How does a small protein grip a surface where greasy aromatic rings sit among hydroxyl groups, charges and exposed backbone? It has to cover the rings without stranding the polar groups, which give up water when buried. That is the problem posed by this site on a general stress protein from Pseudomonadota, one with an FMN-binding split barrel domain.

The target sequence: MPSQKEIEKKLWSELKSDRTIMLGLESGAAGGTQPMTAVLEDDDRGPIWIFSSSDVDLVQALGVGPSAAVGQFVSKGHGLFASLHGQLQIQNDPATVERLWNPFIAAWYDGKDDPKLRLMRLDLDHAHVWLNENSVFAGIKMLFGTDPKKDYKDKTADIAL

The starting design, a 63-residue minibinder: GGLFFTKEPTTIEELAALVEEYDNLSDQFKVMLAYNPSPKAEKALERLQAERLRVIREFEAAQ

Computed backbone of the complex, before any changes:
């Protein structure tokens, strides 16, 4: 059985590779969840970033934030499924836009200071992960529940997601 | 080299990896265009698809 650290690395690696999540507010505003493109800075962990625009329904429903949000993720090979939970907010500061800028993102905007640009930041509180390994599907709730004596330490780490 | 890549592939393995990356980028463009429409990004996707076809032909010719 993979360790909790190995599962975390797999989650972030799959998210960076596939990038598509079904994202929405837990309130259900803007019609629930929809496919969105995630941008990640780090292979191990960190905020999930979504470049969007001021006229996108989710952005308008969010306002500035933060608001409770959910992201569902299914890897291309169906090896990993995840329910991602955290706080979604707008963080449009020039330094962050500059740091995340790339040719893919540049195709949407008239430069880094385009007034329509809205950068969403998703900070995860916790995640539930299901693994499909070795032709066997196992519905494993892997966040900090695999060893009872780790509950107090796992709760701290779960918050740190 | 191309729109999103600067190194020229030199092996069949590098060509195959590049084809896969162009497939992933095409999917990402389509997803983002669905929620964040942009005529500029539509033109970029057209160019990306042309580059993708070129790389596929190189991969097929190298086999």

Every structure and binding effect here is computed, and none is measured. At the start, the binder's first helix lies against target Phe104 and Trp108 and pairs its own Asp27 with target Lys76, while its second helix meets target Ala107. Each mutant is built on the best design so far, the incumbent, and compared with it.

## Glutamine at 32

What happens when binder Met32 goes to Gln? By the model, binding is about as likely as before, so the starting design stays. The methionine, in the first helix, rests against target Phe51, Phe104 and Trp108. Glutamine still meets Phe104 and Trp108 and hydrogen-bonds to the Phe51 backbone, while binder Asn24 loses its bond to target Lys76. The gains and losses may cancel.

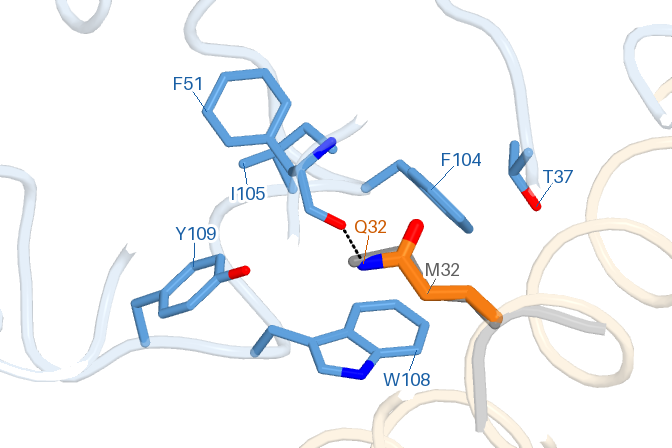
Met32 to Gln, with the old side chain gray, the new one orange, and target residues including Phe51, Phe104 and Trp108 blue. Each close-up shows one of several predicted models, with close polar atoms joined by dashes; the text counts only contacts that most of the models share.

## Positions 3 and 41

How does the binder take Leu3 to Phe with Ala41 to Ile? It is far less likely to bind, by the model, and both are dropped. Loop residue Leu3 only grazes target Pro103, whereas Ala41, in the second helix, sits against target Ala107 and Trp108 and shares a backbone hydrogen bond with Ala107. Isoleucine may be too bulky there, but the mutant cannot be placed reliably and neither substitution is isolated.

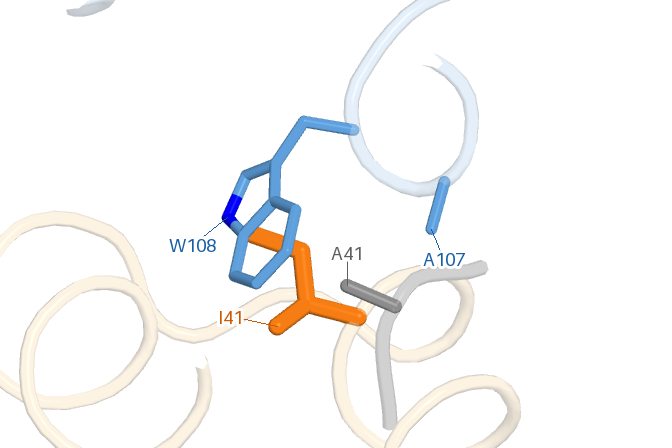
Ala41 to Ile, laid onto the earlier pose beside target Ala107 and Trp108.

## Positions 33 and 35

What about Leu33 to Phe and Tyr35 to Val, late in the binder's first helix? This mutant is more likely to bind, by the model, and becomes the incumbent. Position 33 stays on target Trp108. Tyr35 lies against target Met36 and Ile50 and bonds to the backbone of Thr37 and Phe51, while valine simply meets target Pro35. Binder Gln28 picks up a bond to Thr37. A compact side chain may fit more easily at 35, although the credit belongs to the pair.

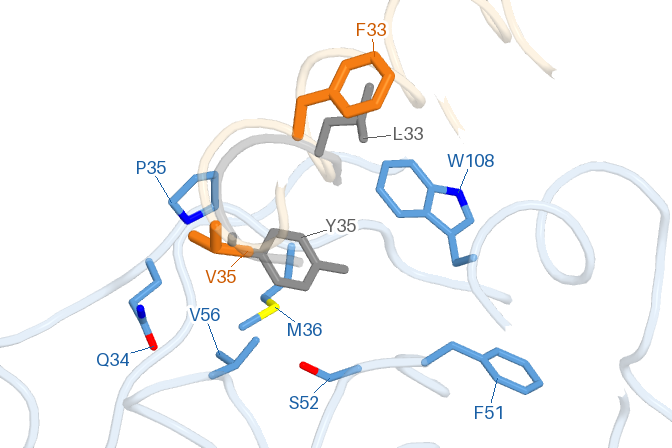
Tyr35 to Val and Leu33 to Phe, with target Pro35, Met36, Phe51 and Trp108.

## Positions 3, 33 and 35

Do Leu3 to Lys, Phe33 to Leu and Val35 to Phe change the binder's prospects? The modelled chance of binding hardly moves, and the incumbent stays. Positions 33 and 35 keep their target partners, Trp108 and Pro35, while lysine only brushes target Pro103, where leucine rests. The larger ring at 35 finds no new partner.

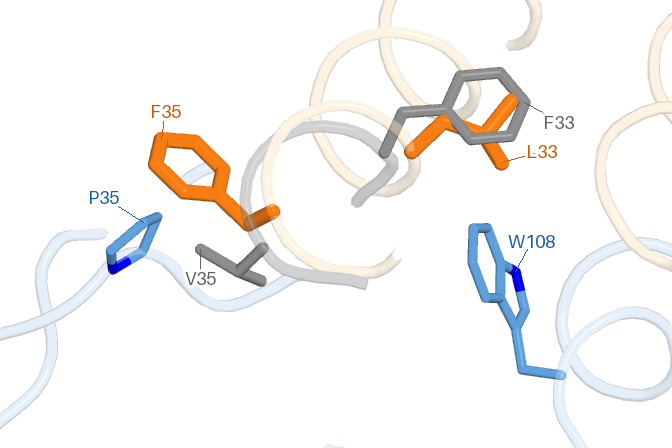
Val35 to Phe and Phe33 to Leu by target Pro35 and Trp108, with the old binder laid onto the new pose.

## Positions 3 and 32

What if binder Leu3 goes to Glu and Met32 to Gln? The model finds binding about equally likely, so neither is kept. Glutamate largely lets go of target Pro103, and position 32 loses target Phe104 but holds Trp108. Neither position appears to need a hydrophobic side chain.

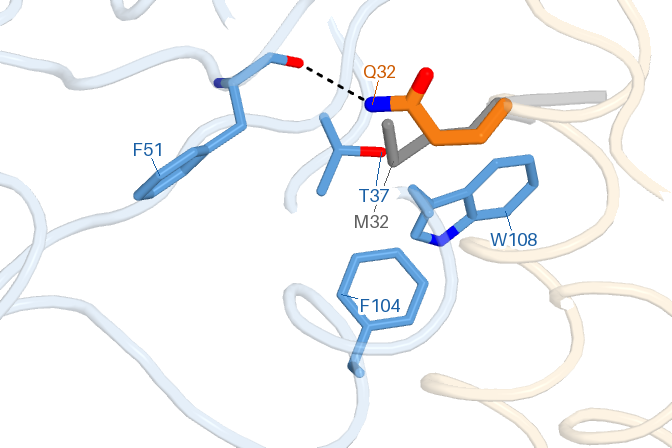
Met32 to Gln among target Thr37, Phe51, Phe104 and Trp108.

## Glycine at 44

Does Ala44 to Gly matter in the binder's second helix? Predicted binding is essentially unchanged, and alanine stays. Both residues only skim target Ala107. Binder Lys40 trades its bonds to the backbone of target Ala106 and Tyr109 for packing against Tyr109, with no evident cost.

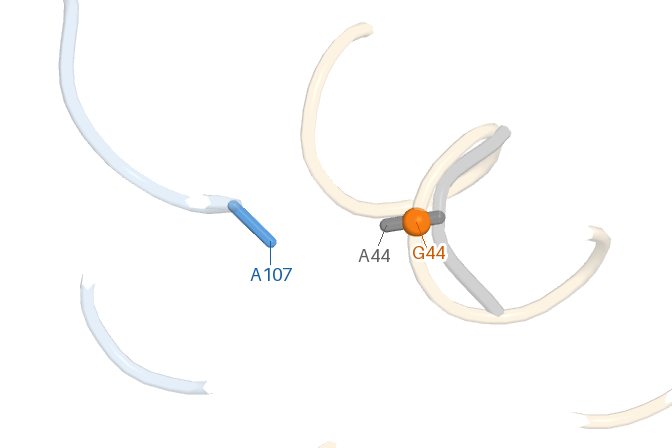
Ala44 to Gly next to target Ala107.

## Glutamate at 17

What does Ala17 to Glu do in the binder's first helix? It leaves the design about as likely to bind, by the model, and is not adopted. Neither side chain makes lasting contact with the target, so the new charge probably stays in water.

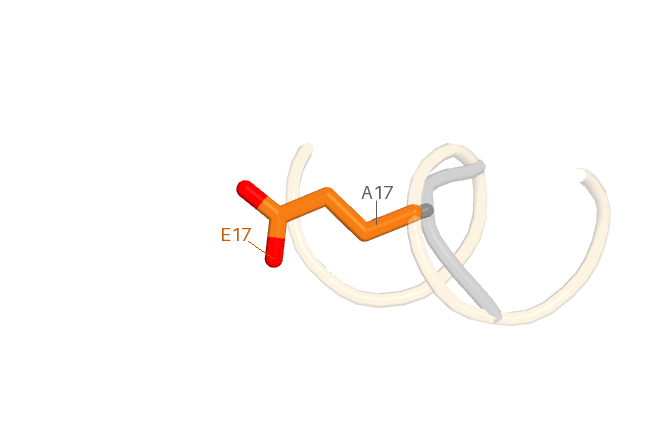
Ala17 to Glu, with no target residue near enough to draw.

## Positions 4, 35 and 36

How do Phe4 to Leu, Val35 to Lys and Asn36 to Ala fare together? Binding becomes far less likely, by the model, and the incumbent stands. The original binder residues touch target Pro103, Pro35 and Trp108, respectively, and the mutant has no dependable bound arrangement. Shrinking the loop side chains while bringing a charge against a proline ring could cost hydrophobic contact, but the blame cannot be divided.

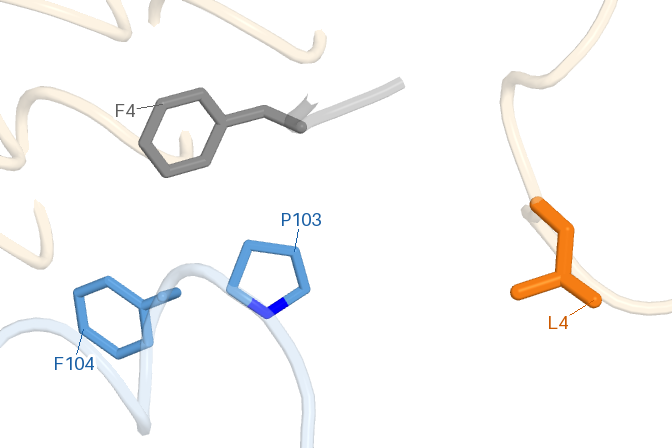
Phe4 to Leu, laid onto the earlier pose near target Pro103 and Phe104.

## Positions 29 and 36

What follows from binder Phe29 to Leu and Asn36 to Ile? The model makes this mutant much less likely to bind, so it is set aside. Phe29 reaches from the first helix across target Phe104, Ala107 and Trp108, and Asn36 also leans on Trp108. The new contacts are uncertain. Leucine may cover that aromatic patch poorly, or branched isoleucine may strain the loop between the helices.

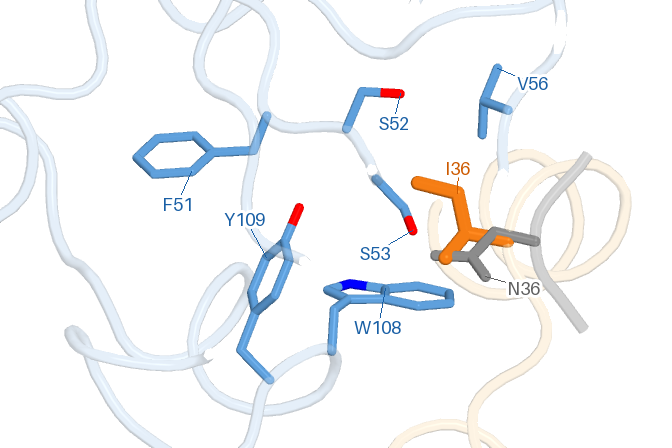
Asn36 to Ile, with target Ser52, Ser53, Trp108 and Tyr109.

## Positions 33 and 40

Where do Phe33 to Trp and Lys40 to Arg leave the binder? About as likely to bind, by the model, and neither is carried forward. Lysine bonds to the backbone of target Ala106 and Tyr109. Arginine keeps the Tyr109 bond, lies along that stretch and forms a salt bridge with target Asp110. However, Trp33 scarcely reaches target Trp108, and binder Asn36 loses it, which may offset the gain.

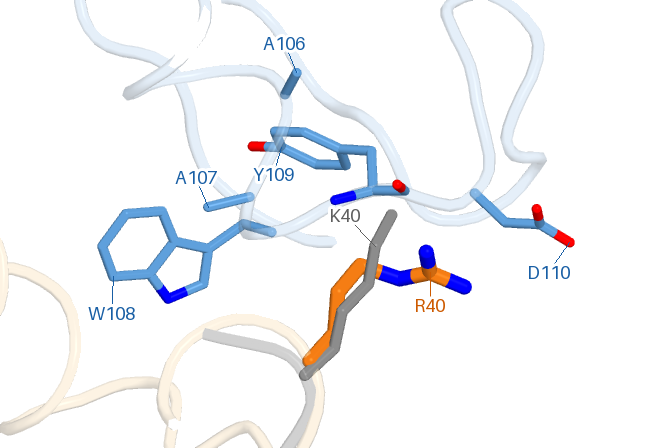
Lys40 to Arg alongside target Ala106 through Asp110.

## Alanine at 28

What comes of Gln28 to Ala in the binder's first helix? By the model it is more likely to bind, making it the new incumbent. Glutamine bonds to target Thr20, Thr37 and the Asp18 backbone, whereas alanine just touches target Phe104. Meanwhile binder Asn24 gains a bond to target Ser17, and binder Leu25 meets target Arg19. The smaller residue plausibly lets the helix settle, and glutamine's bonds may not have repaid the cost of shedding water.

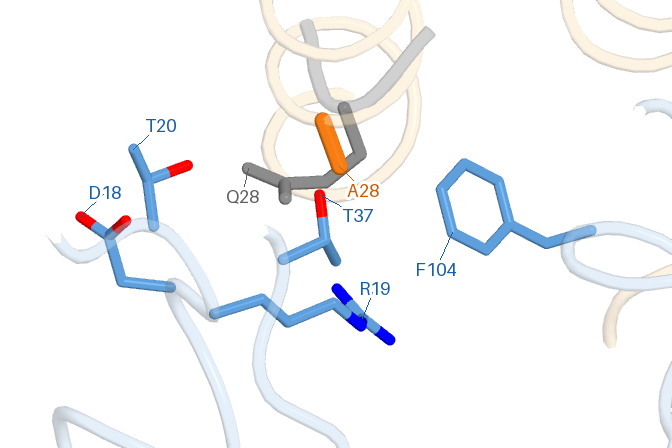
Gln28 to Ala among target Asp18, Arg19, Thr20, Thr37 and Phe104.

## Positions 3, 4 and 41

How does the binder respond to Leu3 to Phe, Phe4 to Trp and Ala41 to Trp? Its modelled likelihood of binding falls sharply, and all are discarded. Leu3 and Phe4 rest on target Pro103, and Ala41 on target Trp108. With no trustworthy placement for the mutant, crowding at 41 is only a suspicion, especially as Phe3 also accompanies the earlier isoleucine there.

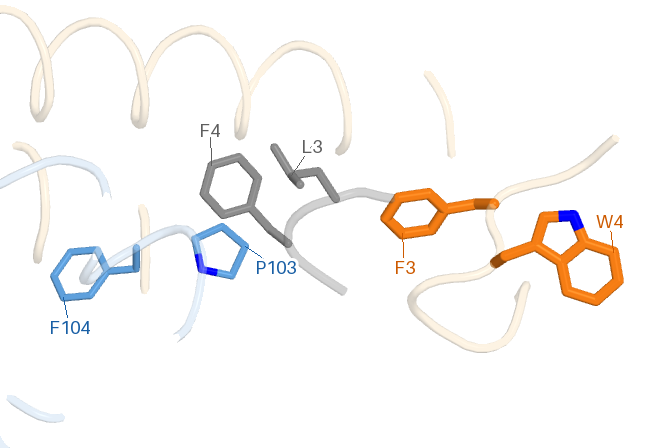
Phe4 to Trp and Leu3 to Phe, laid onto the earlier pose by target Pro103 and Phe104.

## Positions 24, 29 and 31

What about Asn24 to Leu, Phe29 to His and Val31 to Leu along the binder's first helix? This set is far less likely to bind, by the model, and is rejected. Asn24 bonds to target Ser17 and Lys76, Phe29 covers the aromatic patch, and Val31 meets target Thr20 and Pro35. The mutant's contacts are unresolved, but leucine cannot make asparagine's side-chain bonds, and histidine is smaller and more polar than phenylalanine. Either could contribute, as could added bulk at 31.

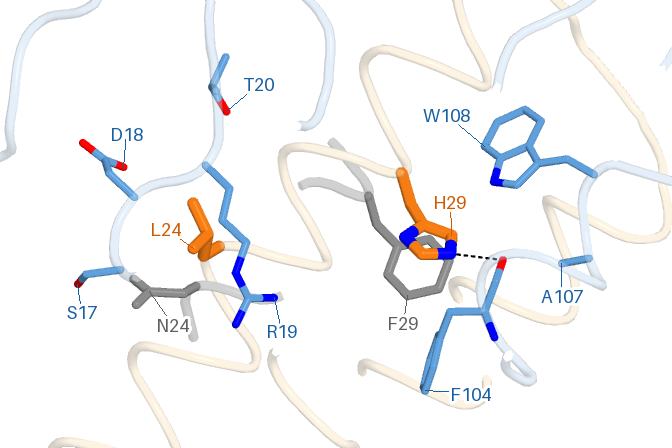
Asn24 to Leu and Phe29 to His, with target Ser17, Arg19, Phe104 and Trp108.

## Positions 10 and 28

What if binder Thr10 goes to Lys and Ala28 back to Gln? Binding is much less likely, by the model, so Ala28 stays. Loop position 10 has no stable target contact in either form. Glutamine recovers its bonds to target Asp18, Thr20 and Thr37, but binder Asn24 loses target Ser17 and binder Leu3 loses target Pro103. That fits a preference for a small residue at 28, though Lys10 may play a part.

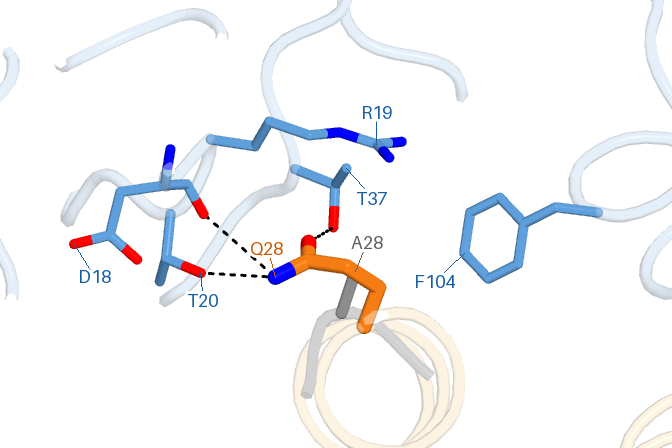
Ala28 to Gln among target Asp18, Arg19, Thr20, Thr37 and Phe104.

## Positions 32, 33 and 45

How do binder Met32 to Gln, Phe33 to Leu and Leu45 to Phe combine? The result is more likely to bind, by the model, and takes over as incumbent. Like methionine, Gln32 lies against target Thr37 and Trp108, and it adds a hydrogen bond to Thr37. Leu33 keeps Trp108, while position 45, in the second helix, has no persistent target partner before or after. The new bond may help, but Gln32 makes little difference in earlier mutants and is not isolated here.

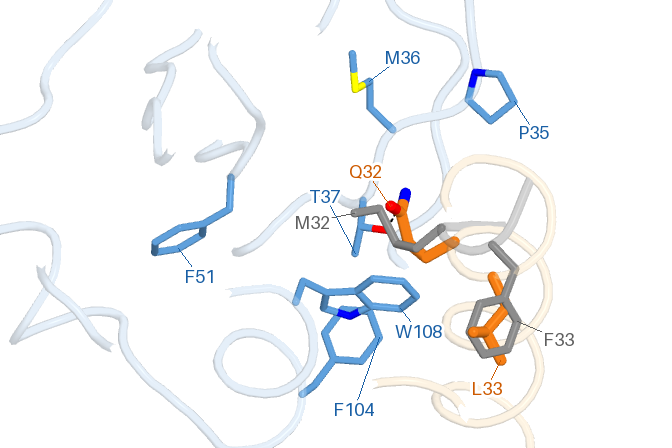
Met32 to Gln and Phe33 to Leu, with target Thr37, Phe104 and Trp108.

## Positions 28 and 31

What is the effect of binder Ala28 to Tyr with Val31 to Asn? The model rates binding far less likely, and the incumbent holds. Position 28 shifts from target Arg19 to Thr37 and Phe104, and asparagine keeps little of valine's contact with target Thr20. Binder Leu3 and Phe4 both leave target Pro103, suggesting that the bulky ring, the polar swap or both disturb how the binder sits.

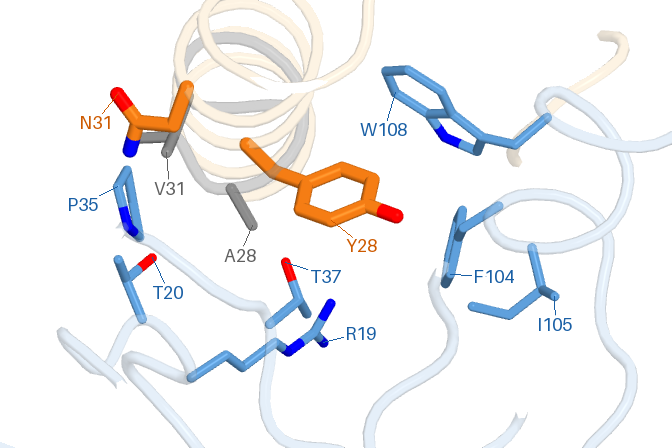
Ala28 to Tyr and Val31 to Asn, with target Arg19, Thr20, Thr37 and Phe104.

## Threonine at 41

What does binder Ala41 to Thr do alone? It makes the design far less likely to bind, by the model, so alanine remains. Alanine touches target Ala107 and Trp108, while threonine keeps only Trp108. Binder Asn36 also loses Trp108, and binder Lys40 its bond to the target Ala106 backbone. Even a modest branched side chain seems too much for this close approach.

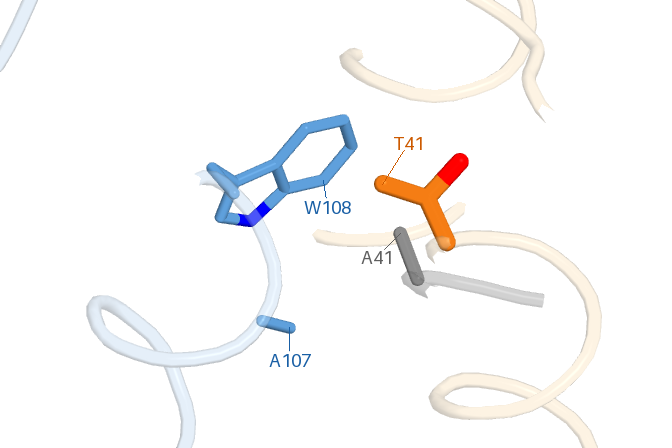
Ala41 to Thr beside target Ala107 and Trp108.

## Positions 7, 28 and 44

How does the binder fare with Lys7 to Glu, Ala28 to Gln and Ala44 to Asn? By the model it is much less likely to bind, and none is kept. Loop position 7 has no regular target partner either way. Gln28 adds a bond to the backbone of target Asp18, and Asn44 to that of Ala107, yet binder Gln32 loses its bond to target Thr37 and binder Asn24 comes off target Ser17. Glutamine at 28 is again a plausible, unproven cause.

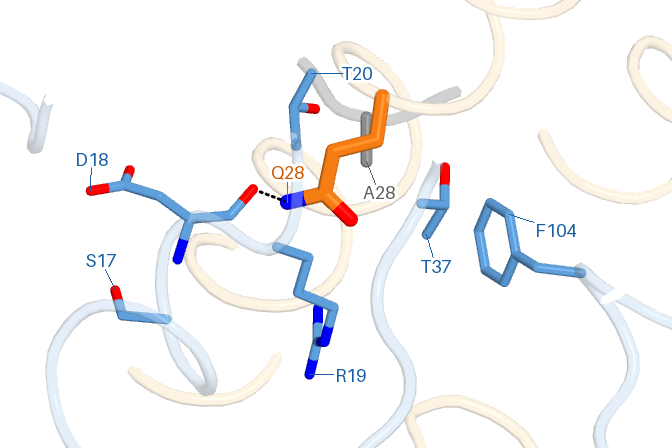
Ala28 to Gln, with target Ser17, Asp18, Arg19 and Thr37.

## What this target wants

The best design overall carries Gln28 to Ala, Met32 to Gln, Tyr35 to Val and Leu45 to Phe. By the model it is far more likely to bind than the start, and its interface is predicted with confidence.

Its sequence: GGLFFTKEPTTIEELAALVEEYDNLSDAFKVQLAVNPSPKAEKAFERLQAERLRVIREFEAAQ

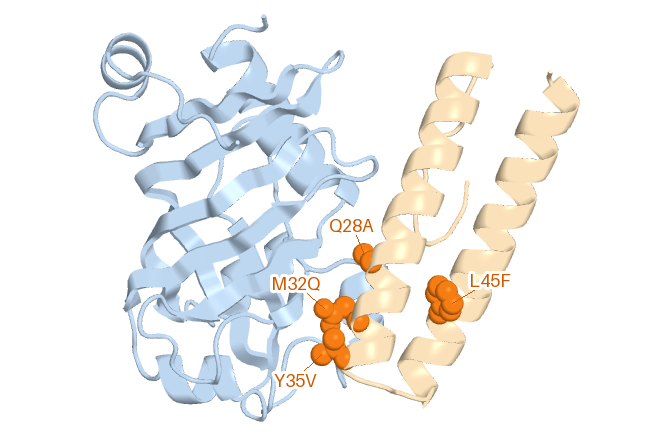
The final complex, with the target pale blue, the binder pale orange and side chains that differ from the start as orange spheres.

The predictions favor a binder that covers target Phe104, Ala107 and Trp108. Binder Phe29 spans that patch, with Gln32, Leu33, Asn36, Ser38 and Ala41 gathered around the tryptophan. Phe29 and Asn36 look worth keeping, though they change only alongside other residues. Position 33 accepts leucine or phenylalanine, and 32 methionine or glutamine. Nonpolar side chains at binder 31 and 35 appear to suit target Thr20 and Pro35. At the edges, binder Asn24 and Asp27 engage target Lys76, and binder Lys40 bonds to target backbone.

The clearest predicted preference is for alanine at binder positions 28 and 41. The things to avoid are larger side chains there, even ones that offer hydrogen bonds, since those bonds can come at the expense of the fit around them.